# Tuning a minibinder against a pyridoxamine 5'-phosphate oxidase domain protein

The target is a pyridoxamine 5'-phosphate oxidase N-terminal domain-containing protein from Actinomycetota.

Target sequence: MIDDTVKQLAQQPNFAALSTLMPDGRPQTHVMWVDADDEHLIINTELHRQKARNVERDPRVTVTVIDRENPYHYAEVRGHVVEVVRGDEARAHIDQLSQKYFGQDYDPANIQTERVILRIQPDEVHVR

Starting binder: RKYTKEEEDFLIEVARAIALSDDDLDPDERKAQEEFFSFLRSEAGDNPALMKAYKIAKANARQ

Predicted structure:
């Protein structure tokens, strides 16, 4: 089961920084919309993006979720991608994220290739 | 409000990580990054460390 604090932070419209590993071992870090279920942190991106290629090669990631209302309150989660979900589930999920963060369904004109879900298994959790 | 040294260093580290990364972003990711920059600016007030974090993040948003 995912840590309760991590889940609560990720299920609110908080900031998340996703770090993936570039081919040369340096991190690529982007601010992402984030989600969680009972088992995993959940990130939605596009299949063609460098971050998706990074996790395909090396699944290790760090996700840091920062409480938008209280930045003393954050969770640093080191984990690894265990599944890349494609198709209708990922397409529906970006609408759910868009509703959470932006208050409306995701604009389909903003999709270049295919939305995908990265399901992330936590390995180490450090909560403030 | 007052942040600890550790909290300030954390936000600076996040800002530097963003600054060193490329701009391979979806529109939602770009929007999320812009909101994070706005958050940093609003939290900075008179705090020199947070203002530094904001400036680092903003400088690289123009890549």
């Amino acid at each position: 089961m995912i840590d309760d604090t991590v889940k609560q932070l990720a299920q609110q419209p908080n900031f998340a920084a996703l770090s993936t590993l570039m081919p040369d071992g340096r991190p690529q870090t982007h601010v992402m919309w984030v989600d969680a279920d009972d088992e995993h942190l959940i990130i939605n991106t596009e299949l063609h993006r460098q971050k998706a290629r990074n996790v395909e090669r090396d699944p290790r990631v760090t996700v840091t979720v920062i409480d938008r209302e209280n930045p003393y309150h954050y969770a640093e989660v080191r984990g690894h991608v265990v599944e890349v979900v494609r198709g209708d589930e990922a397409r529906a999920h970006i609408d759910q994220l868009s509703q959470k963060y932006f208050g409306q369904d995701y604009d389909p004109a903003n999709i270049q290739t295919e939305r995908v879900i990265l399901r992330i298994q936590p390995d180490e959790v450090h909560v403030r | 409000r007052k942040y600890t040294k550790e909290e300030e260093d954390f936000l600076i580290e996040v800002a530097r990580a963003i600054a060193l990364s490329d701009d391979d972003l979806d529109p939602d990711e770009r929007k999320a990054q812009e909101e994070f920059f706005s958050f940093l600016r609003s939290e900075a007030g008179d705090n020199p460390a947070l203002m530094k974090a904001y400036k680092i993040a903003k400088a690289n948003a123009r890549q």

Every structure and binding outcome here is a computer prediction, not a measurement.

## Helix 2 and the acidic loop before it

Q: How does Glu43Gln, in binder helix 2, compare with the starting design, our first reference?

A: It ranks about the same, so the reference stays. Glutamate only grazes target Pro71, whereas glutamine rests against it, but the closer contact brings no clear benefit.

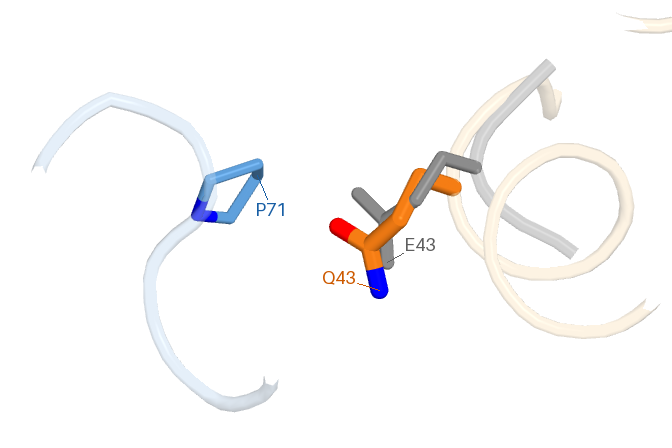
Glu43Gln beside target Pro71, with the old side chain in gray, the new one in orange and the target in blue. Here and below, any dashes link polar atoms that lie close in one sampled model; some don't hold up in repeat predictions, and the text doesn't count them.

Q: What does Ala32Asp do in the same helix?

A: This mutant ranks lower. Alanine sits against target Val31, and the aspartate cannot be placed reliably. A larger, charged group probably suits that nonpolar contact poorly.

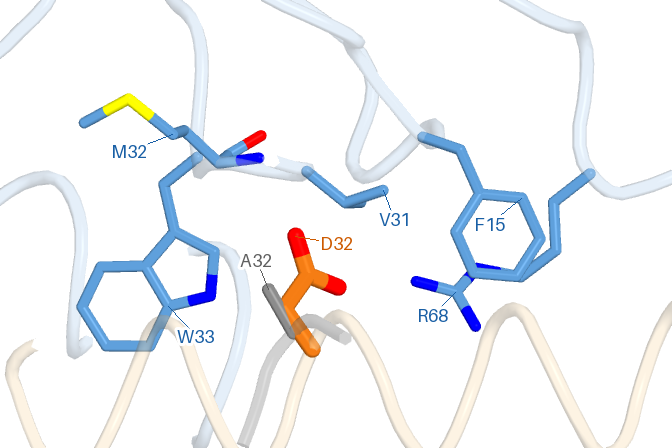
Ala32Asp with target Phe15, Val31, Met32, Trp33 and Arg68.

Q: And Glu29Leu, one turn earlier?

A: It ranks far lower, with no dependable binding pose. The glutamate touches target Met32, hydrogen-bonds to Thr45 and forms a salt bridge with Lys51. Leucine likely puts a greasy group where those last two want a polar partner.

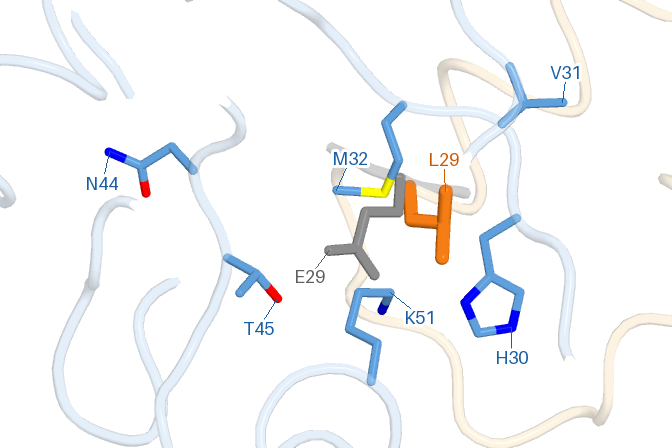
Glu29Leu near target Met32, Thr45 and Lys51.

Q: How does Asp26His/Pro27Gln fare where the loop enters helix 2?

A: The pair ranks far lower, and its pose is uncertain. In the reference, Asp26 pairs with target Arg49 and Arg115, while Pro27 leans on target Asn110. Losing either the negative charge or proline's rigidity could be responsible.

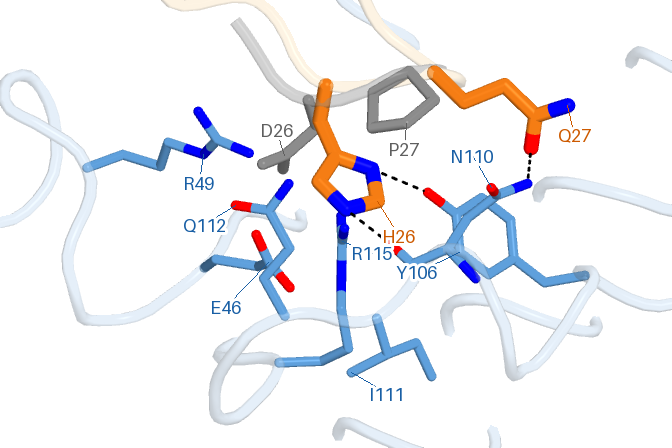
Asp26His/Pro27Gln near target Glu46, Arg49, Asn110 and Arg115.

## The two helices and their flanking loops

Q: What follows from Val14Leu/Asp28Glu, one swap each in helices 1 and 2?

A: The mutant ranks higher and becomes the reference. Val14 hardly reaches target Ala17, whereas the longer leucine settles against target Thr64. Glu28 keeps aspartate's target contacts: packing with Trp33 and Tyr106, a hydrogen bond to Tyr106 and a salt bridge to Arg115. Extra reach may help at either site, and neither swap is tested alone.

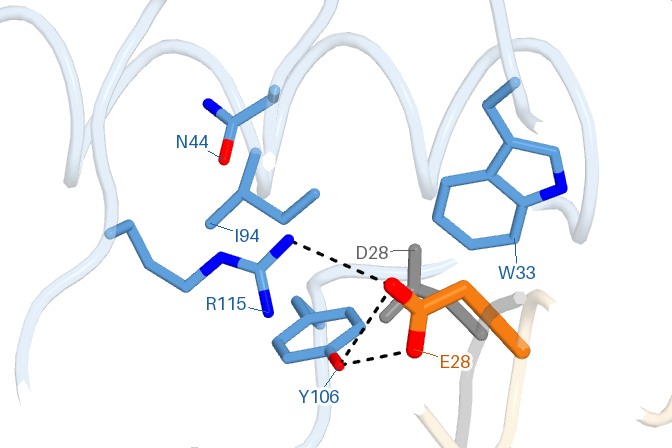
Asp28Glu near target Trp33, Tyr106 and Arg115.

Q: Where does Tyr3Leu/Ile18Phe, in the N-terminal loop and helix 1, rank?

A: Far lower, with no trustworthy pose. Tyr3 normally lies against target Tyr72, and Ile18 against target Val31. Removing the first ring may cost packing, or adding the second may crowd the interface.

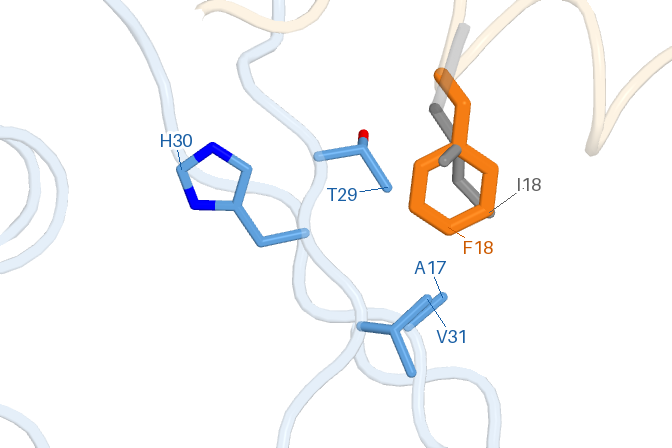
Ile18Phe with target Ala17, Thr29, His30 and Val31.

Q: What does Glu43Gln do on the current reference?

A: The ranking hardly moves, and the swap is not kept. Both side chains contact target Pro71, suggesting that charge matters little here.

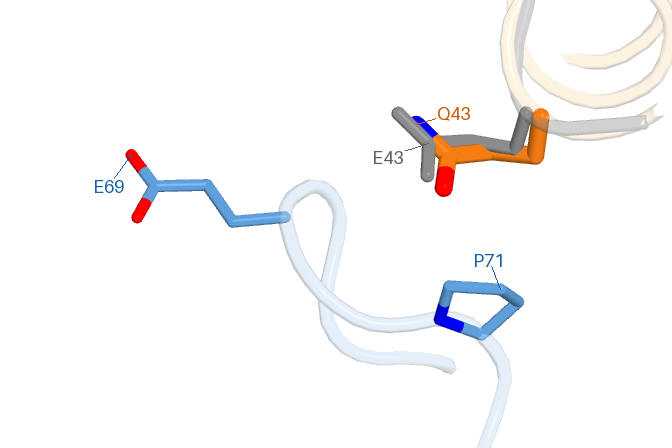
Glu43Gln with target Glu69 and Pro71.

Q: How about Ser21Asn/Phe36Ile, in the acidic loop and helix 2?

A: This pair ranks lower. Asn21 touches target Gln28 and Thr29 but lacks serine's hydrogen bond to the Thr29 backbone. Phe36 spans target Phe15, Val31 and Ile66, while the smaller isoleucine just brushes Val31. Either loss could explain the drop.

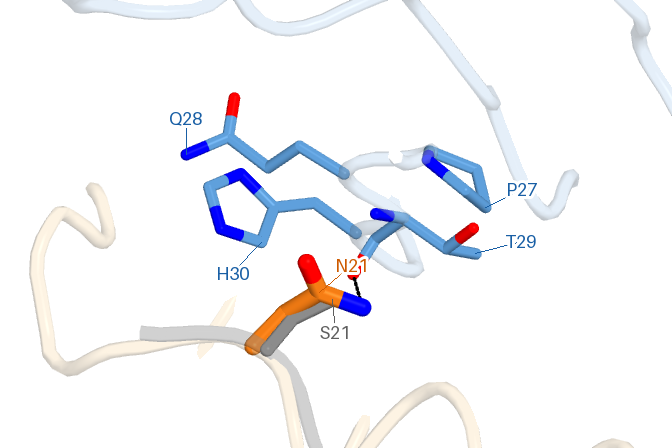
Ser21Asn with target Pro27, Gln28, Thr29 and His30.

Q: What comes of Leu25Phe/Asn47Ile, in the loops on either side of helix 2?

A: It ranks far lower and cannot be positioned with confidence. In the reference, Leu25 rests on target His30, and Asn47 hydrogen-bonds to target Tyr72. Phenylalanine may be too bulky, and isoleucine's side chain cannot make that bond, but the two effects are not separated.

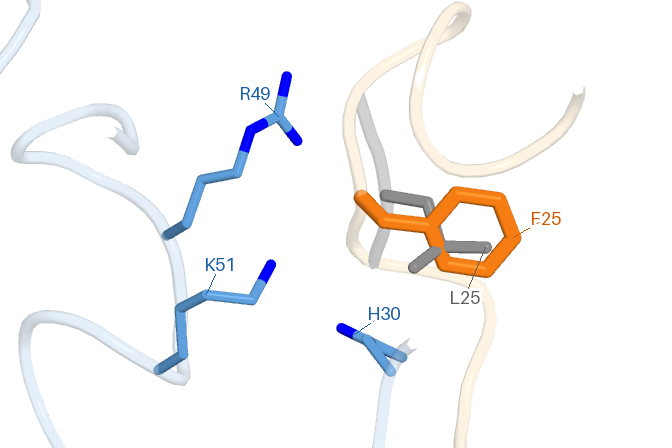
Leu25Phe with target His30, Arg49 and Lys51.

Q: How does Leu14Tyr/Glu29Lys, across both helices, compare?

A: The mutant ranks far lower, its pose unresolved. Tyrosine may not fit where Leu14 meets target Thr64. Lysine replaces the acidic partner of target Lys51 with a like charge, so repulsion is another plausible cause.

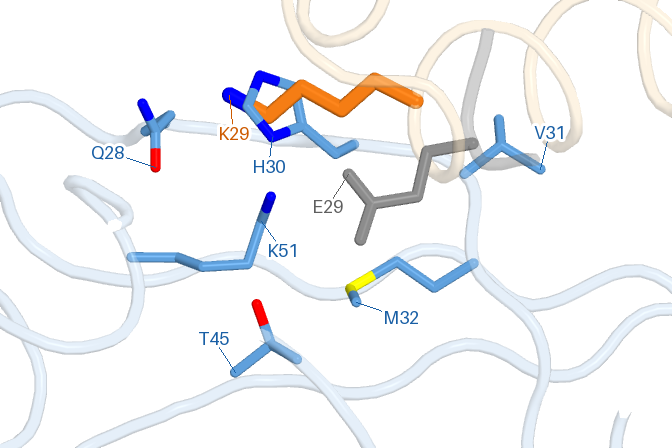
Glu29Lys, laid onto the earlier design's pose, near target Met32, Thr45 and Lys51.

Q: What happens with Phe10Lys/Phe39Tyr, also one in each helix?

A: It ranks roughly level, leaving the reference unchanged. Phe10 covers target Thr64, Tyr74 and Glu76. Lysine keeps the Tyr74 contact and forms a salt bridge with Glu76, but loses Thr64 and approaches the target's positive Arg78. Tyr39 retains packing with target Phe15, Arg68 and Pro71 and adds hydrogen bonds to the target backbone from Asp67 to Asn70. Gains and costs may cancel, or both swaps may matter little.

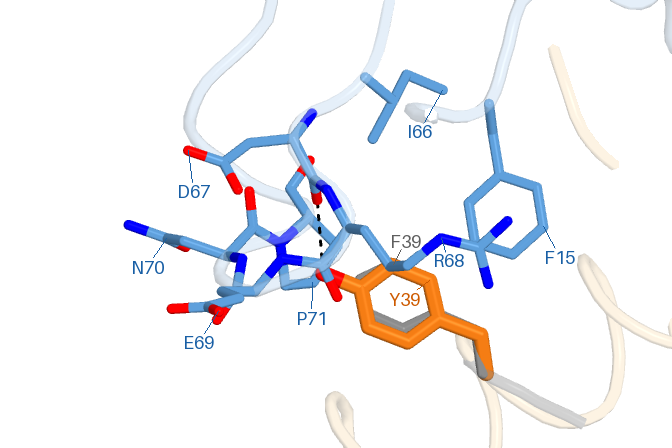
Phe39Tyr with target Phe15 and the stretch from Ile66 to Pro71.

## The N-terminus and the middle of helix 2

Q: What is the effect of Arg1Met at the binder's tip?

A: It ranks higher and is carried forward. Arginine has no lasting target contact, whereas methionine lies against target Tyr72 and hydrogen-bonds to it through its own backbone. Binder Tyr3 also gains packing and a hydrogen bond with target Pro71. A flexible nonpolar side chain seems to help seat this end.

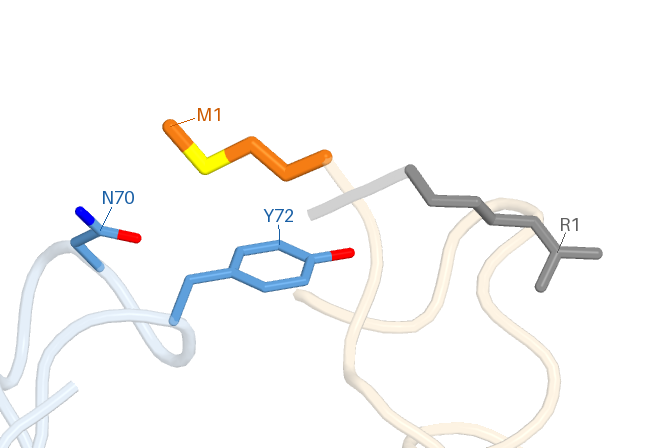
Arg1Met with target Asn70 and Tyr72, the old binder laid onto the new pose.

Q: Where does Glu29Ser, in helix 2, land?

A: About even with the reference, which stays. Serine gives up the contact with target Met32 and the salt bridge to Lys51, but hydrogen-bonds to the target's Val31 backbone. Binder Asp26 meanwhile gains a hydrogen bond to target Thr45. The salt bridge thus appears dispensable when other polar contacts replace it.

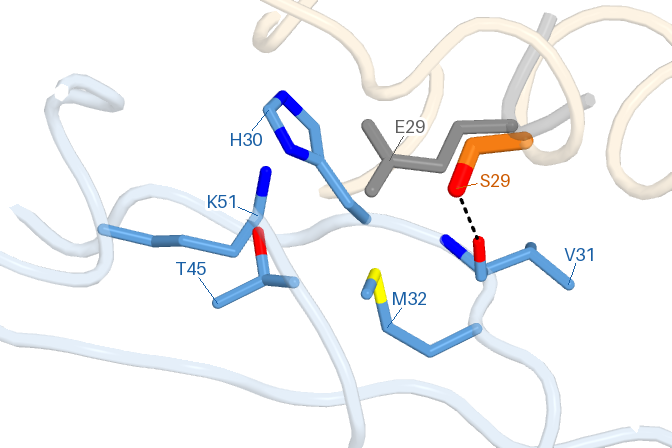
Glu29Ser near target Val31, Met32, Thr45 and Lys51.

Q: And Gln33Phe, one turn further along?

A: This swap ranks far lower. Phenylalanine presses on target Val31, which glutamine only skims, so the local contact does not explain the result. Binder Tyr3 loses its hold on target Pro71, hinting that the ring shifts how the binder sits.

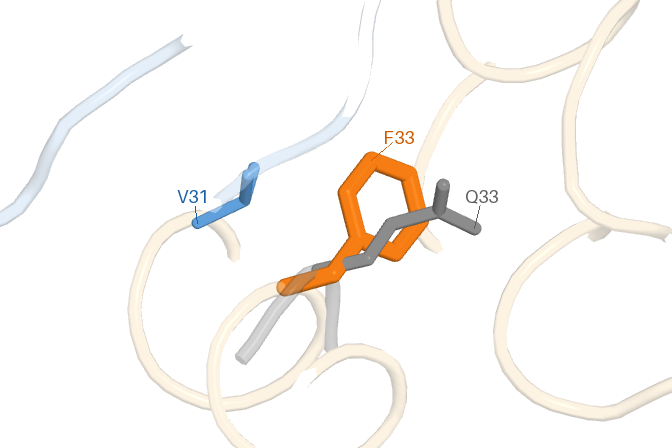
Gln33Phe beside target Val31.

Q: How does Met1Ile fare at the N-terminus?

A: It ranks far lower. Isoleucine keeps neither the packing nor the backbone hydrogen bond with target Tyr72, and binder Leu14 loses contact with target Thr64. Being nonpolar is apparently not enough; methionine's unbranched shape may matter too.

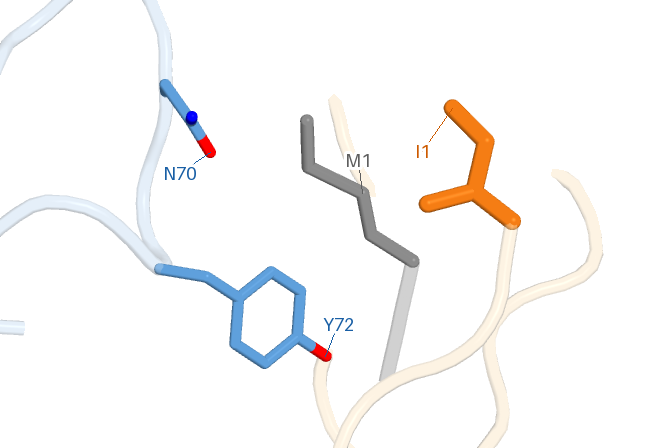
Met1Ile with target Asn70 and Tyr72.

## The later turns of helix 2 and the acidic loop

Q: What does Phe39Trp/Glu43Gln do late in helix 2?

A: The pair ranks higher and becomes the reference. Tryptophan keeps phenylalanine's contacts with target Phe15, Arg68 and Pro71, adds Ile66 and hydrogen-bonds to the Arg68 backbone. Residue 43 of the binder touches target Pro71 either way. Since Glu43Gln alone was neutral on earlier references, the larger ring with its NH donor probably supplies the gain.

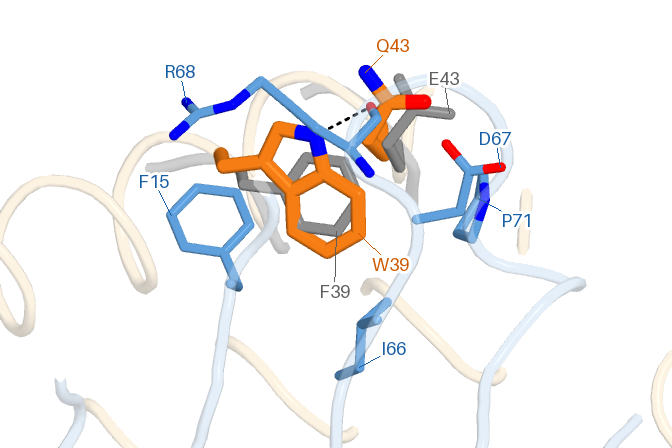
Phe39Trp/Glu43Gln near target Phe15, Ile66, Arg68 and Pro71.

Q: How does Asp24Trp/Glu35Gln, in the loop and helix 2, compare?

A: It ranks far lower. Asp24 forms a salt bridge with target Arg49 and a hydrogen bond to the Gln50 backbone, while tryptophan merely grazes Arg49. Gln35 meets target Phe15 more closely than glutamate does. The lost polar contacts are a plausible cause, though neither swap is isolated.

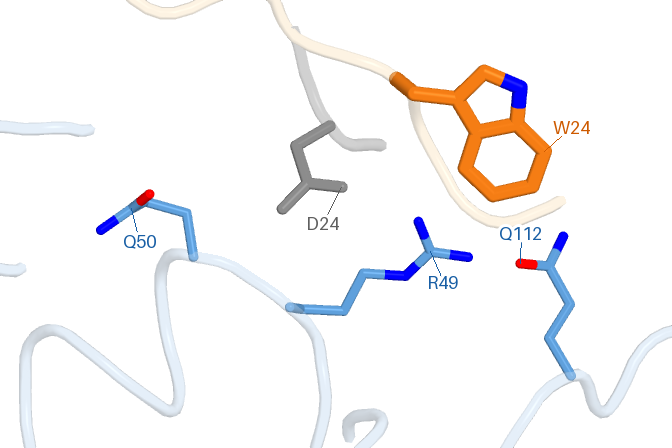
Asp24Trp with target Arg49, Gln50 and Gln112.

Q: What about Ser21Gly/Glu35Ala, in the same two segments?

A: The mutant ranks far lower. Ser21 touches target Gln28 and hydrogen-bonds with Thr29 and His30, whereas glycine holds no stable contact and may loosen the loop. Binder position 35 is marginal to the interface before and after, although its swap may still contribute.

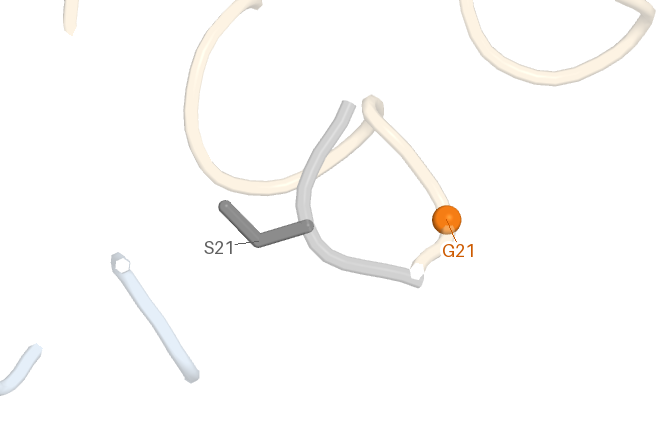
Ser21Gly, with the old binder laid onto the new pose.

## The whole interface

The best design carries Arg1Met/Val14Leu/Asp28Glu/Phe39Trp/Glu43Gln. It ranks far higher than the start, and its interface is predicted with confidence.

Final binder: MKYTKEEEDFLIELARAIALSDDDLDPEERKAQEEFFSWLRSQAGDNPALMKAYKIAKANARQ

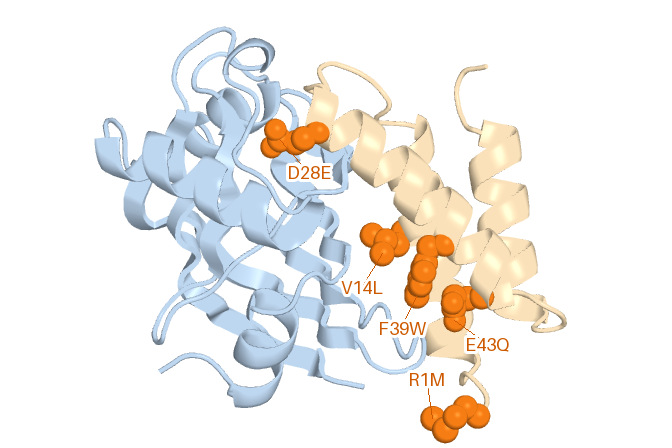
The final complex, with the target in pale blue, the binder in pale orange and side chains that differ from the start as orange spheres.

The predictions favor aromatic side chains at binder positions 36 and 39, with tryptophan at 39, over target Phe15 and Ile66. Binder Met1 and Tyr3 hold the target's Pro71 and Tyr72, while binder Phe10, Leu14 and Ile18 provide nonpolar packing on the target's strands.

Around the acidic loop, they favor binder Ser21 for hydrogen bonding and acids at 24, 26 and 28 facing target Arg49 and Arg115. Binder position 29 accepts glutamate or serine. Many of these preferences rest on paired swaps and remain tentative.

Single swaps give the clearest things to avoid in the binder: isoleucine at 1, leucine at 29, aspartate at 32 and phenylalanine at 33. Paired swaps also caution against aromatic rings at 14, 18, 24 and 25, glycine at 21 and lysine at 29.